Shaping a minibinder against a DUF1934 protein

The target is a DUF1934 domain-containing protein from an Oscillospiraceae bacterium. Its site spans several strands and their neighboring loops, and the binder is a 76-residue minibinder that meets it with two helices.

Target sequence: MAADETVYAEGKDIVIGEIMDLCDGYTCAVIEGRGENGEAEPLSITDKTKTKTFINNISDKNGNFICTLQVVVKGMYSPTDRTSEITSLNYTYSEIDSSLISISDNISGNTAVLRLYYLGKYIGNFNYRISYNGNIEQS

Starting binder sequence: MSRRERRERRRRRLKKQLRVVGNRMWRQAVDMVQFYQKNIKGGGGSDADEEQLARMLEDYLRNARKAARLERKLKQ

Predicted structure:
Amino acid sequence: MAADETVYAEGKDIVIGEIMDLCDGYTCAVIEGRGENGEAEPLSITDKTKTKTFINNISDKNGNFICTLQVVVKGMYSPTDRTSEITSLNYTYSEIDSSLISISDNISGNTAVLRLYYLGKYIGNFNYRISYNGNIEQS
Amino acid sequence: MSRRERRERRRRRLKKQLRVVGNRMWRQAVDMVQFYQKNIKGGGGSDADEEQLARMLEDYLRNARKAARLERKLKQ
Repeated sequence: MAADETVYAEGKDIVIGEIMDLCDGYTCAVIEGRGENGEAEPLSITDKTKTKTFINNISDKNGNFICTLQVVVKGMYSPTDRTSEITSLNYTYSEIDSSLISISDNISGNTAVLRLYYLGKYIGNFNYRISYNGNIEQS
Repeated sequence: MSRRERRERRRRRLKKQLRVVGNRMWRQAVDMVQFYQKNIKGGGGSDADEEQLARMLEDYLRNARKAARLERKLKQ
């Protein structure tokens, strides 16, 4: 459940957003947190972690609510070694009617993809990337 | 009205309420994105603009918590 499991920054930490087009007129209004570090990784100069939350508000072509999909992306990065990887992709979603939404995901190195299906039909995907500087982006 | 019929009626009412809350949340999200892009993106945002965006987010989160409660009731 998005609200109960969401780790939103209180007040001033939500900033960046955009509207994304999905397939077949479905749309997504994206609300991003500024990213927060959780508990620090072991003390290593080359090992740093980053967490960023994306809240995806999805509607059909007529503006009718389909779901709210919260995605928490965690990664490790090293500016020194010029390396990065996504370590987890945790997501929750609300839906009005049971079993109308399904999701598949795949993590590969410093990227990940989350594929969204509504009523058995693919309606779009979300791509995630972490840079070796710790910037996490959704597209 | 039977017990089964009352339960089904309650579920339909909860789904309708969740649909209303979800549509409201969608419009709130769009409004936040548009407000951010118009007033804050590009470095133009004042402290008042940042506070307004924070207020919009709090309203959104209030509705998100309501949606979560309705979803829990539907699982019962």

All structures and effects on binding here are estimates from a computer model, not measurements. Each trial makes one or more substitutions in the template, meaning the best design so far, and is compared with it.

Say we engineer A to S at position 29, A to G at 68 and E to A at 71 into the binder. Gain, loss or no real change? A large predicted loss, with no reliable bound arrangement. In the template, binder A29 rests against target I31 and N57, A68 grazes M1, and E71 touches S94 and hydrogen-bonds to the E95 backbone. Added polarity at 29, a helix loosened by glycine or the missing glutamate could each contribute.

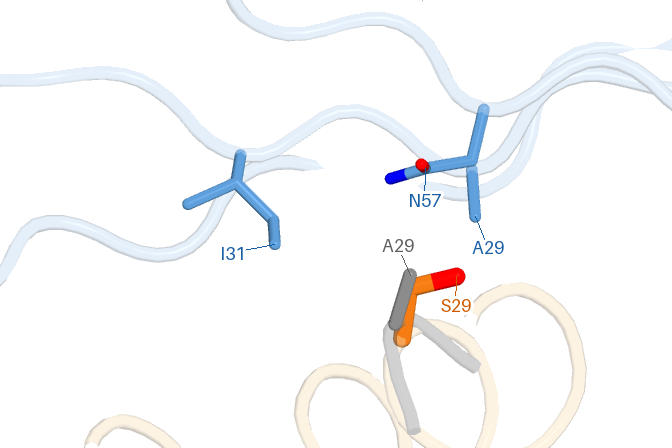
A to S at binder position 29 beside target A29, I31 and N57, with the old side chain gray, the new one orange and target residues blue. Here and below, any dashes link polar atoms that lie close in one sampled model; a bond that most other predictions lack is treated as absent in the text.

Claim: R to E at position 24 with L to E at 61 improves predicted binding. Agree or disagree? Disagree; it comes out about equal. Position 24 has no lasting target contact either way. Binder L61 lies against target Y8, whereas glutamate only brushes Y8, A9 and E10. Binder K15 picks up target I96, which may offset that loss.

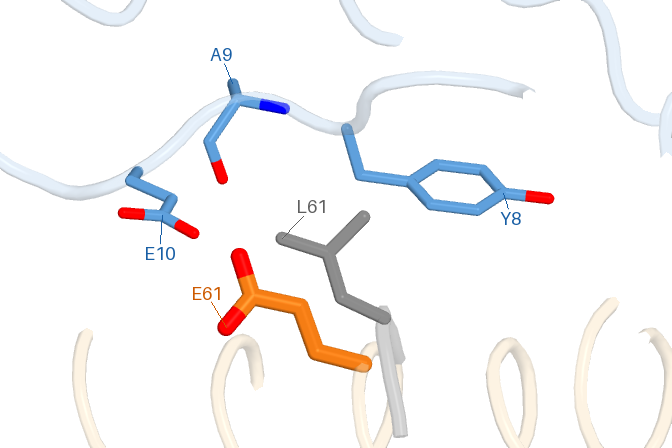
L to E at binder position 61, with target Y8, A9 and E10.

How does V to I at position 33 with L to F at 61 compare with the template? It is predicted to outperform it. Isoleucine keeps valine's contacts with target G17, E18 and I19 and adds I16 and A29. Phenylalanine keeps target Y8 and adds I55, while binder V30 gains target I19. Both larger side chains plausibly cover more nonpolar surface, though their shares cannot be separated. Both are carried forward.

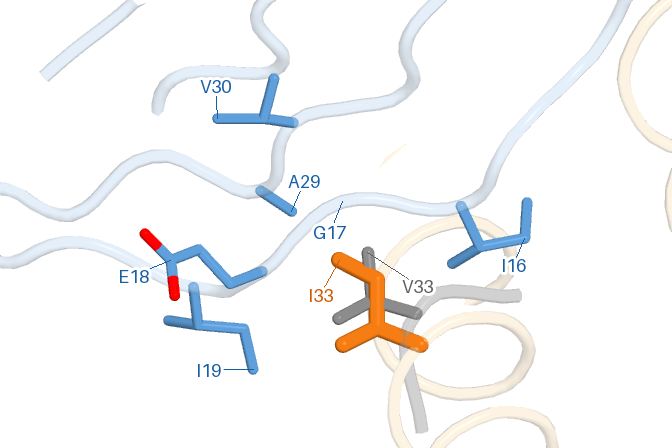
V to I at binder position 33, with target I16, G17, E18, I19, A29 and V30.

Suppose we put Y to R at position 60. Does binding gain, lose or hold? The model predicts a large loss and cannot place the binder with confidence. Binder Y60 lies against target I31 and N57 and hydrogen-bonds to N57. Arginine can donate hydrogen bonds too, but a flexible, charged chain is probably a poor stand-in for a flat ring beside isoleucine.

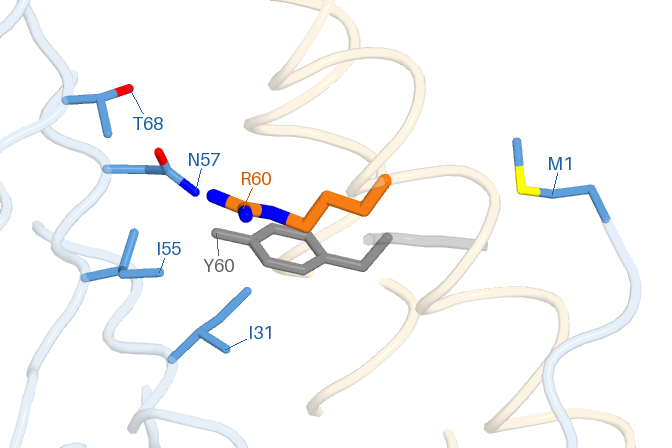
Y to R at binder position 60, with target I31, I55, N57 and T68.

Would you agree that G to L at position 22 with A to I at 68 makes a better binder? The prediction disagrees: it is far worse, with no dependable complex. Binder G22 only skims target F65, and A68 skims A3. Light contact need not mean spare room, and either larger side chain may crowd the interface.

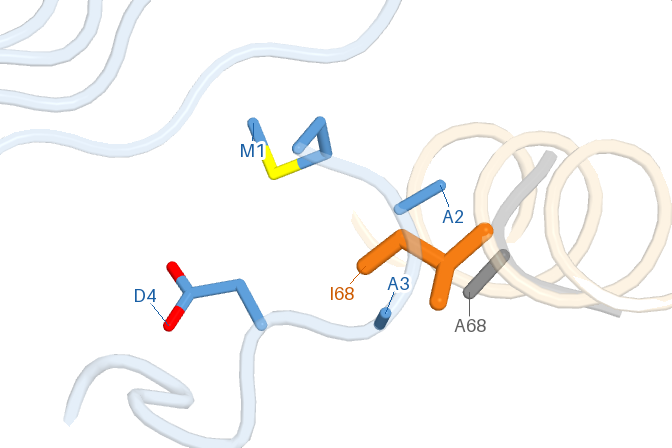
A to I at binder position 68, laid onto the earlier design's pose, with target M1, A2, A3 and D4.

What do Y to P at position 36, L to M at 57 and E to D at 71 do together? The variant probably underperforms the template. Proline gives up the contact of binder Y36 with target I16 and may also distort the first helix. Methionine keeps leucine's contact with target I14. Aspartate still touches target S94 but loses the hydrogen bond to the E95 backbone. Proline is a natural suspect, but it is not tested alone.

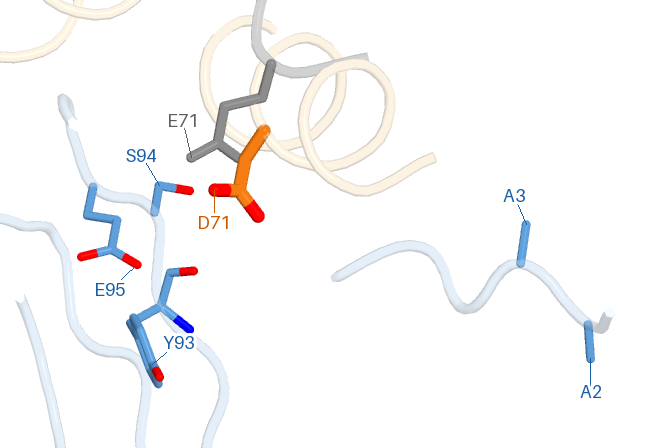
E to D at binder position 71, with target Y93, S94 and E95.

Say we introduce L to K at position 18 and W to F at 26. Gain, loss or neither? A predicted gain. Lysine keeps leucine's contact with target I96, touches E95 and hydrogen-bonds to the E95 backbone, a bond that binder E71 now gives up. Lysine's carbon chain and charged tip seem suited to this mixed loop. Phenylalanine retains tryptophan's contacts with target N57 and S59 and also meets A29 and I58, while binder M32 gains target I16. The pair joins the template.

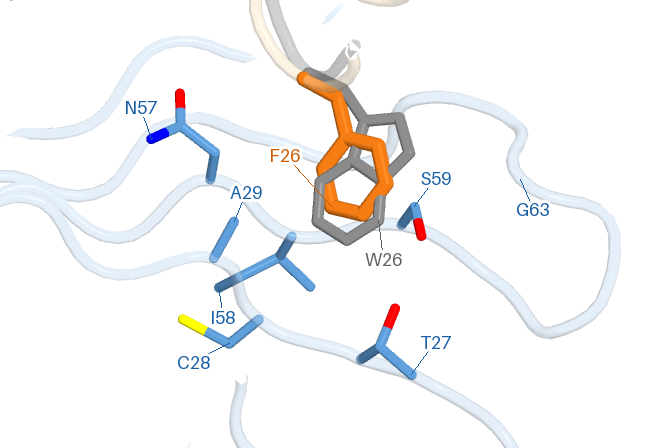
W to F at binder position 26, with target A29, N57, I58 and S59.

Claim: E to D at position 71, by itself, improves predicted binding. Agree or disagree? Agree, and it is carried forward. In this template, binder E71 hydrogen-bonds to target T6 and S94, and aspartate keeps only the S94 bond. Binder K15 gains target I96, but binder M32, F61 and A64 lose target I16, E10 and Y8, respectively. These contacts do not explain the gain. The same substitution appeared earlier in a losing variant, so a group's result can mislead about its members.

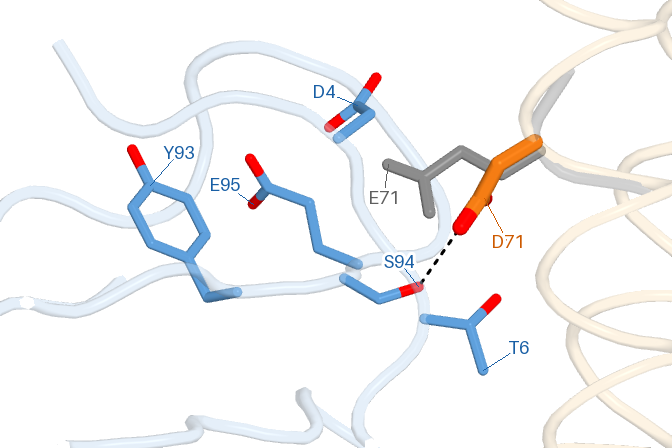
E to D at binder position 71, with target T6, S94 and E95.

How does the binder fare with V to E at position 30, A to V at 64 and D to F at 71? It is predicted to fall far below the template, with no credible docking. Binder V30 had rested on target I19, D71 had hydrogen-bonded to S94, and A64 had no persistent contact. A charge beside isoleucine and a ring unable to keep the serine bond are both plausible costs.

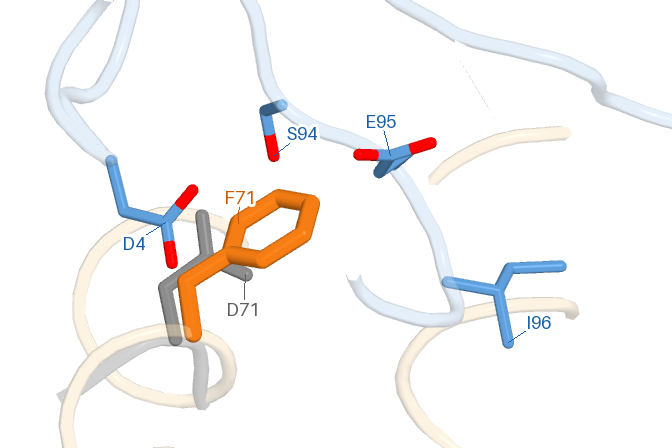
D to F at binder position 71, laid onto the earlier design's pose, with target S94, E95 and I96.

Say we build in Y to N at position 36, Q to H at 37 and Y to M at 60. Gain, loss or no change? A large computed loss, leaving the binder's placement uncertain. Binder Y36 had covered target I16, Q37 had grazed G17 and E18, and Y60 had met I31 and N57. Both rings disappear, and methionine cannot reproduce tyrosine's hydrogen bond to N57. This fits a need for Y60 without singling it out.

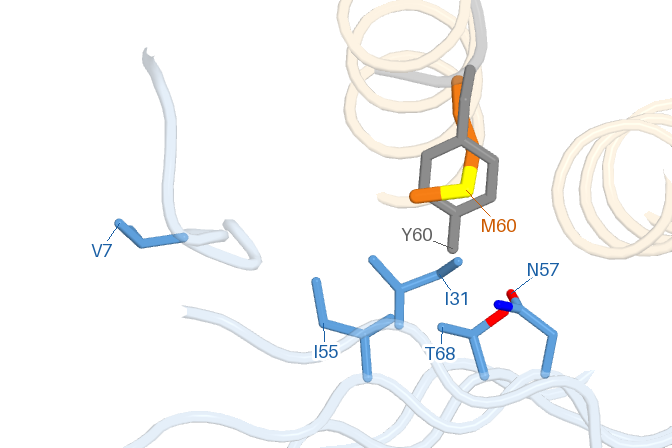
Y to M at binder position 60, with target I31, I55, N57 and T68.

Would you agree that G to M at position 22, F to G at 26 and F to Q at 61 improve the binder? The model says it binds worse. Methionine reaches beyond target F65 to C67, S94, E95 and I96, but glycine at 26 abandons T27, A29, N57, I58 and S59 and just brushes F65. Position 61 trades target I55 for Y8. The binder shifts: its R19 gains a salt bridge to target D97, and M25 and Y60 reach T68, while K15 loses I96 and D97, and N23 loses its bond to the F65 backbone. The new contacts apparently do not repay those lost.

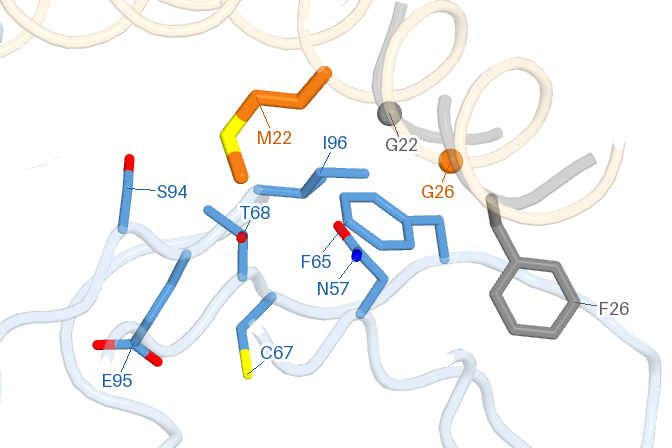
G to M at binder position 22 and F to G at 26, with target N57, F65, C67, S94, E95 and I96.

What is the effect of R to E at position 12, F to V at 26 and D to A at 31? The variant probably outperforms the template, and all three substitutions stay. Valine covers less than phenylalanine did, keeping target S59 and adding F65. Positions 12 and 31 make no regular target contact before or after, although binder R11 gains a salt bridge to target D97. Alanine may steady the helix, but no single substitution can take the credit.

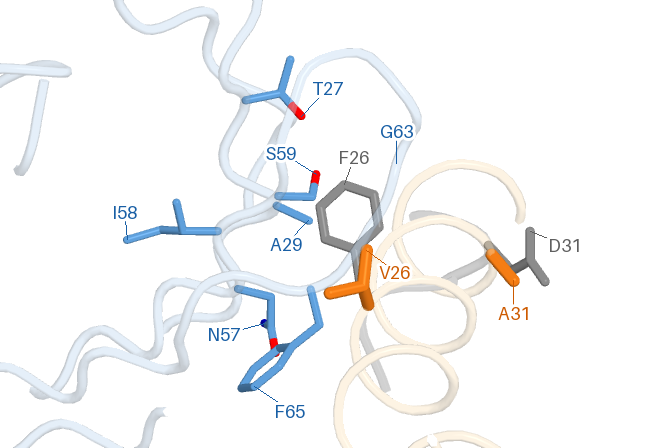
F to V at binder position 26 and D to A at 31, with target A29, N57, S59 and F65.

Suppose we make L to R at position 53. Gain, loss or no real change? No real change is predicted, so leucine stays. Binder L53 leans on target I16, whereas arginine hydrogen-bonds to the I14 backbone. The polar contact seems to compensate for the nonpolar one.

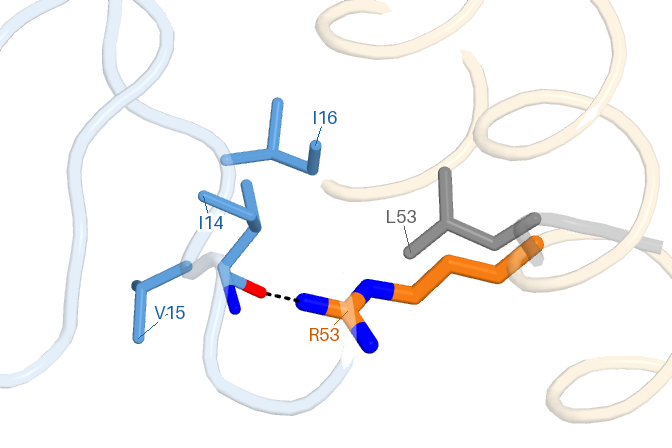
L to R at binder position 53, with target I14, V15 and I16.

Claim: V to L at position 26 with I to Y at 33 strengthens predicted binding. Agree or disagree? Disagree; it is far worse, and no trustworthy complex emerges. Binder V26 had touched target S59 and F65, and I33 had nestled against I16 through I19 and A29. Position 26 has accommodated larger rings before, so crowding by tyrosine at 33 is the likelier explanation, though it is not isolated.

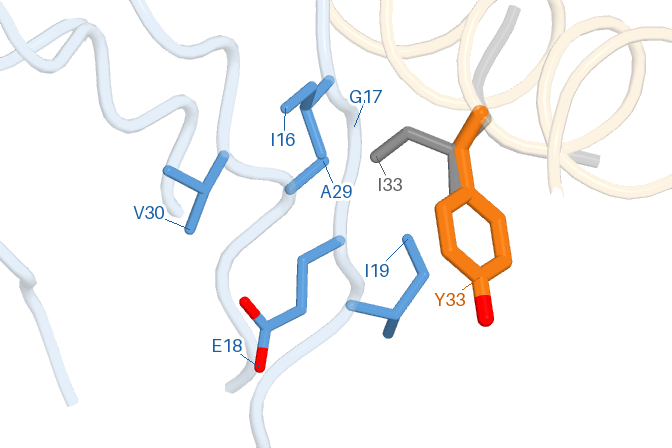
I to Y at binder position 33, with target I16, G17, E18, I19 and A29.

How do K to R at position 15, R to F at 19 and I to L at 33 affect the binder? It probably underperforms the template. Arginine at 15 preserves the contact with target I96 and the salt bridge to D97. Phenylalanine at 19 keeps I96 and adds N64, and leucine touches the same target residues as isoleucine. The contacts leave the loss unexplained, though leucine's different branching might fit less snugly.

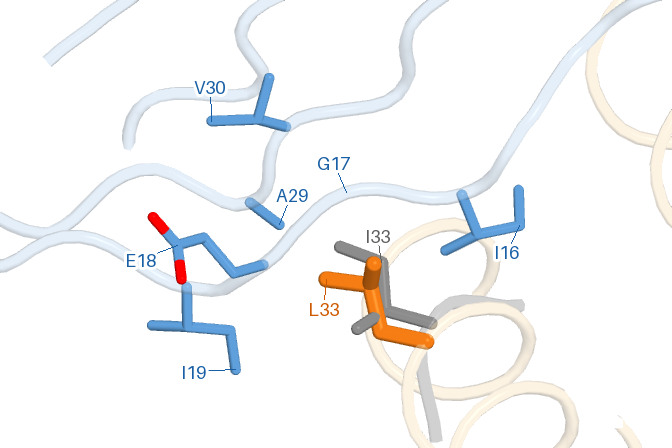
I to L at binder position 33, with target I16, G17, E18, I19 and A29.

Say we engineer G to H at position 22 and I to M at 33. Gain, loss or neither? A large predicted loss. Histidine presses on target F65, which glycine only skimmed, and hydrogen-bonds to S94. Methionine keeps target I16, E18 and A29 and adds V30, but loses G17 and I19. Binder R11 and K15 also lose contacts with the target's I96 and D97, suggesting that the added bulk disturbs the helix's seating.

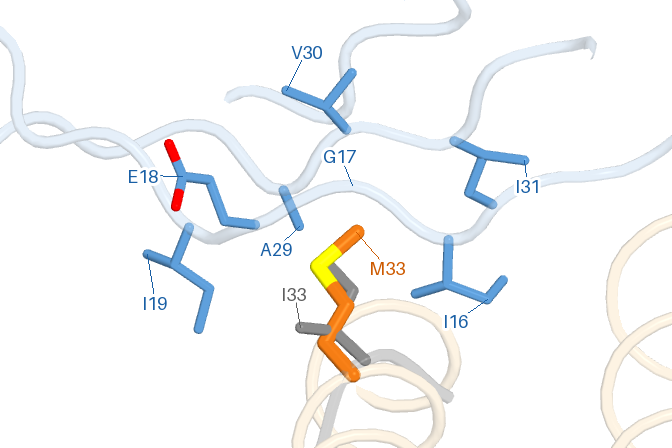
I to M at binder position 33, with target I16, G17, E18, I19, A29 and V30.

Would you agree that K to L at position 18 with I to V at 33 makes a better binder? Disagree; it is predicted to bind worse. Leucine retains target I96 but loses F65 and lysine's hydrogen bonds to S94 and the E95 backbone. Valine loses target G17 and A29. Binder K75 gains a bond to the target Y93 backbone, while the R11 salt bridge to target D97 and the D71 bond to S94 disappear. Either return to a starting residue could contribute.

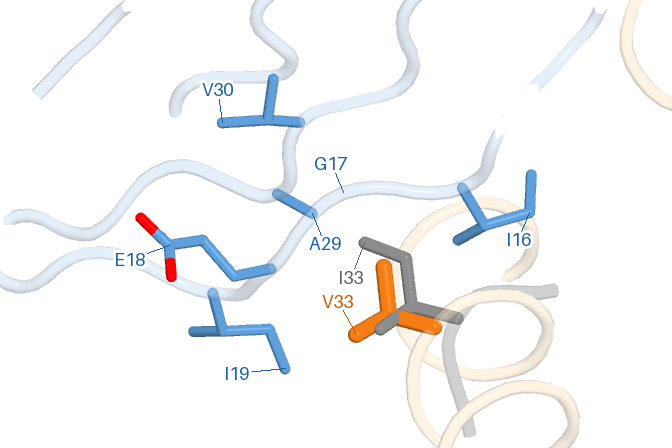
I to V at binder position 33, with target I16, G17, E18, I19 and A29.

The best design overall is the template from the twelfth trial. It carries E12, K18, V26, A31, I33, F61 and D71, has a confidently modelled interface, and is predicted to bind far better than the start.

Final binder sequence: MSRRERRERRRERLKKQKRVVGNRMVRQAVAMIQFYQKNIKGGGGSDADEEQLARMLEDYFRNARKAARLDRKLKQ

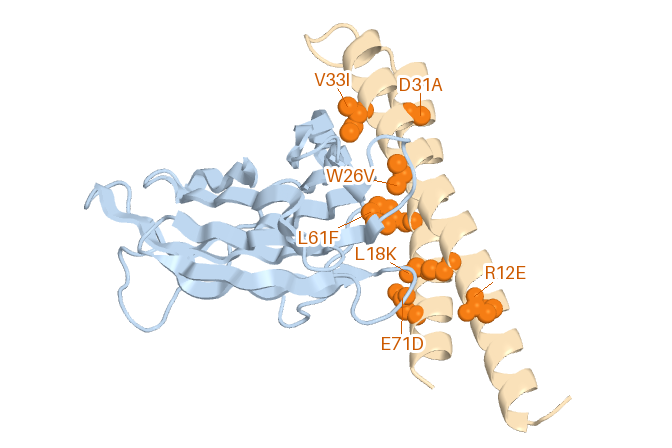
The whole final complex, with the target pale blue, the binder pale orange and side chains that differ from the start as orange spheres.

On the target's strands, the predictions favor closely fitted nonpolar side chains. Binder I33 lies over target I16 through I19 and A29, supported by binder V30 on I19, Y36 on I16, and F61 on Y8 and I55. Binder Y60 offers both a ring for target I31 and a hydrogen bond to N57. Every variant replacing I33 or Y60 fares worse, although only Y to R at 60 is tested alone. Positions 26 and 53 appear more accommodating.

Around the target's S94 to D97 stretch, the predictions favor polar and charged partners: binder K18 for the E95 backbone, R11 and K15 for D97, and a short aspartate at 71 for S94. They argue against arginine at 60 and, less directly, against bulk at 22, tyrosine or methionine at 33, charge at 30, and new proline or glycine within the helices.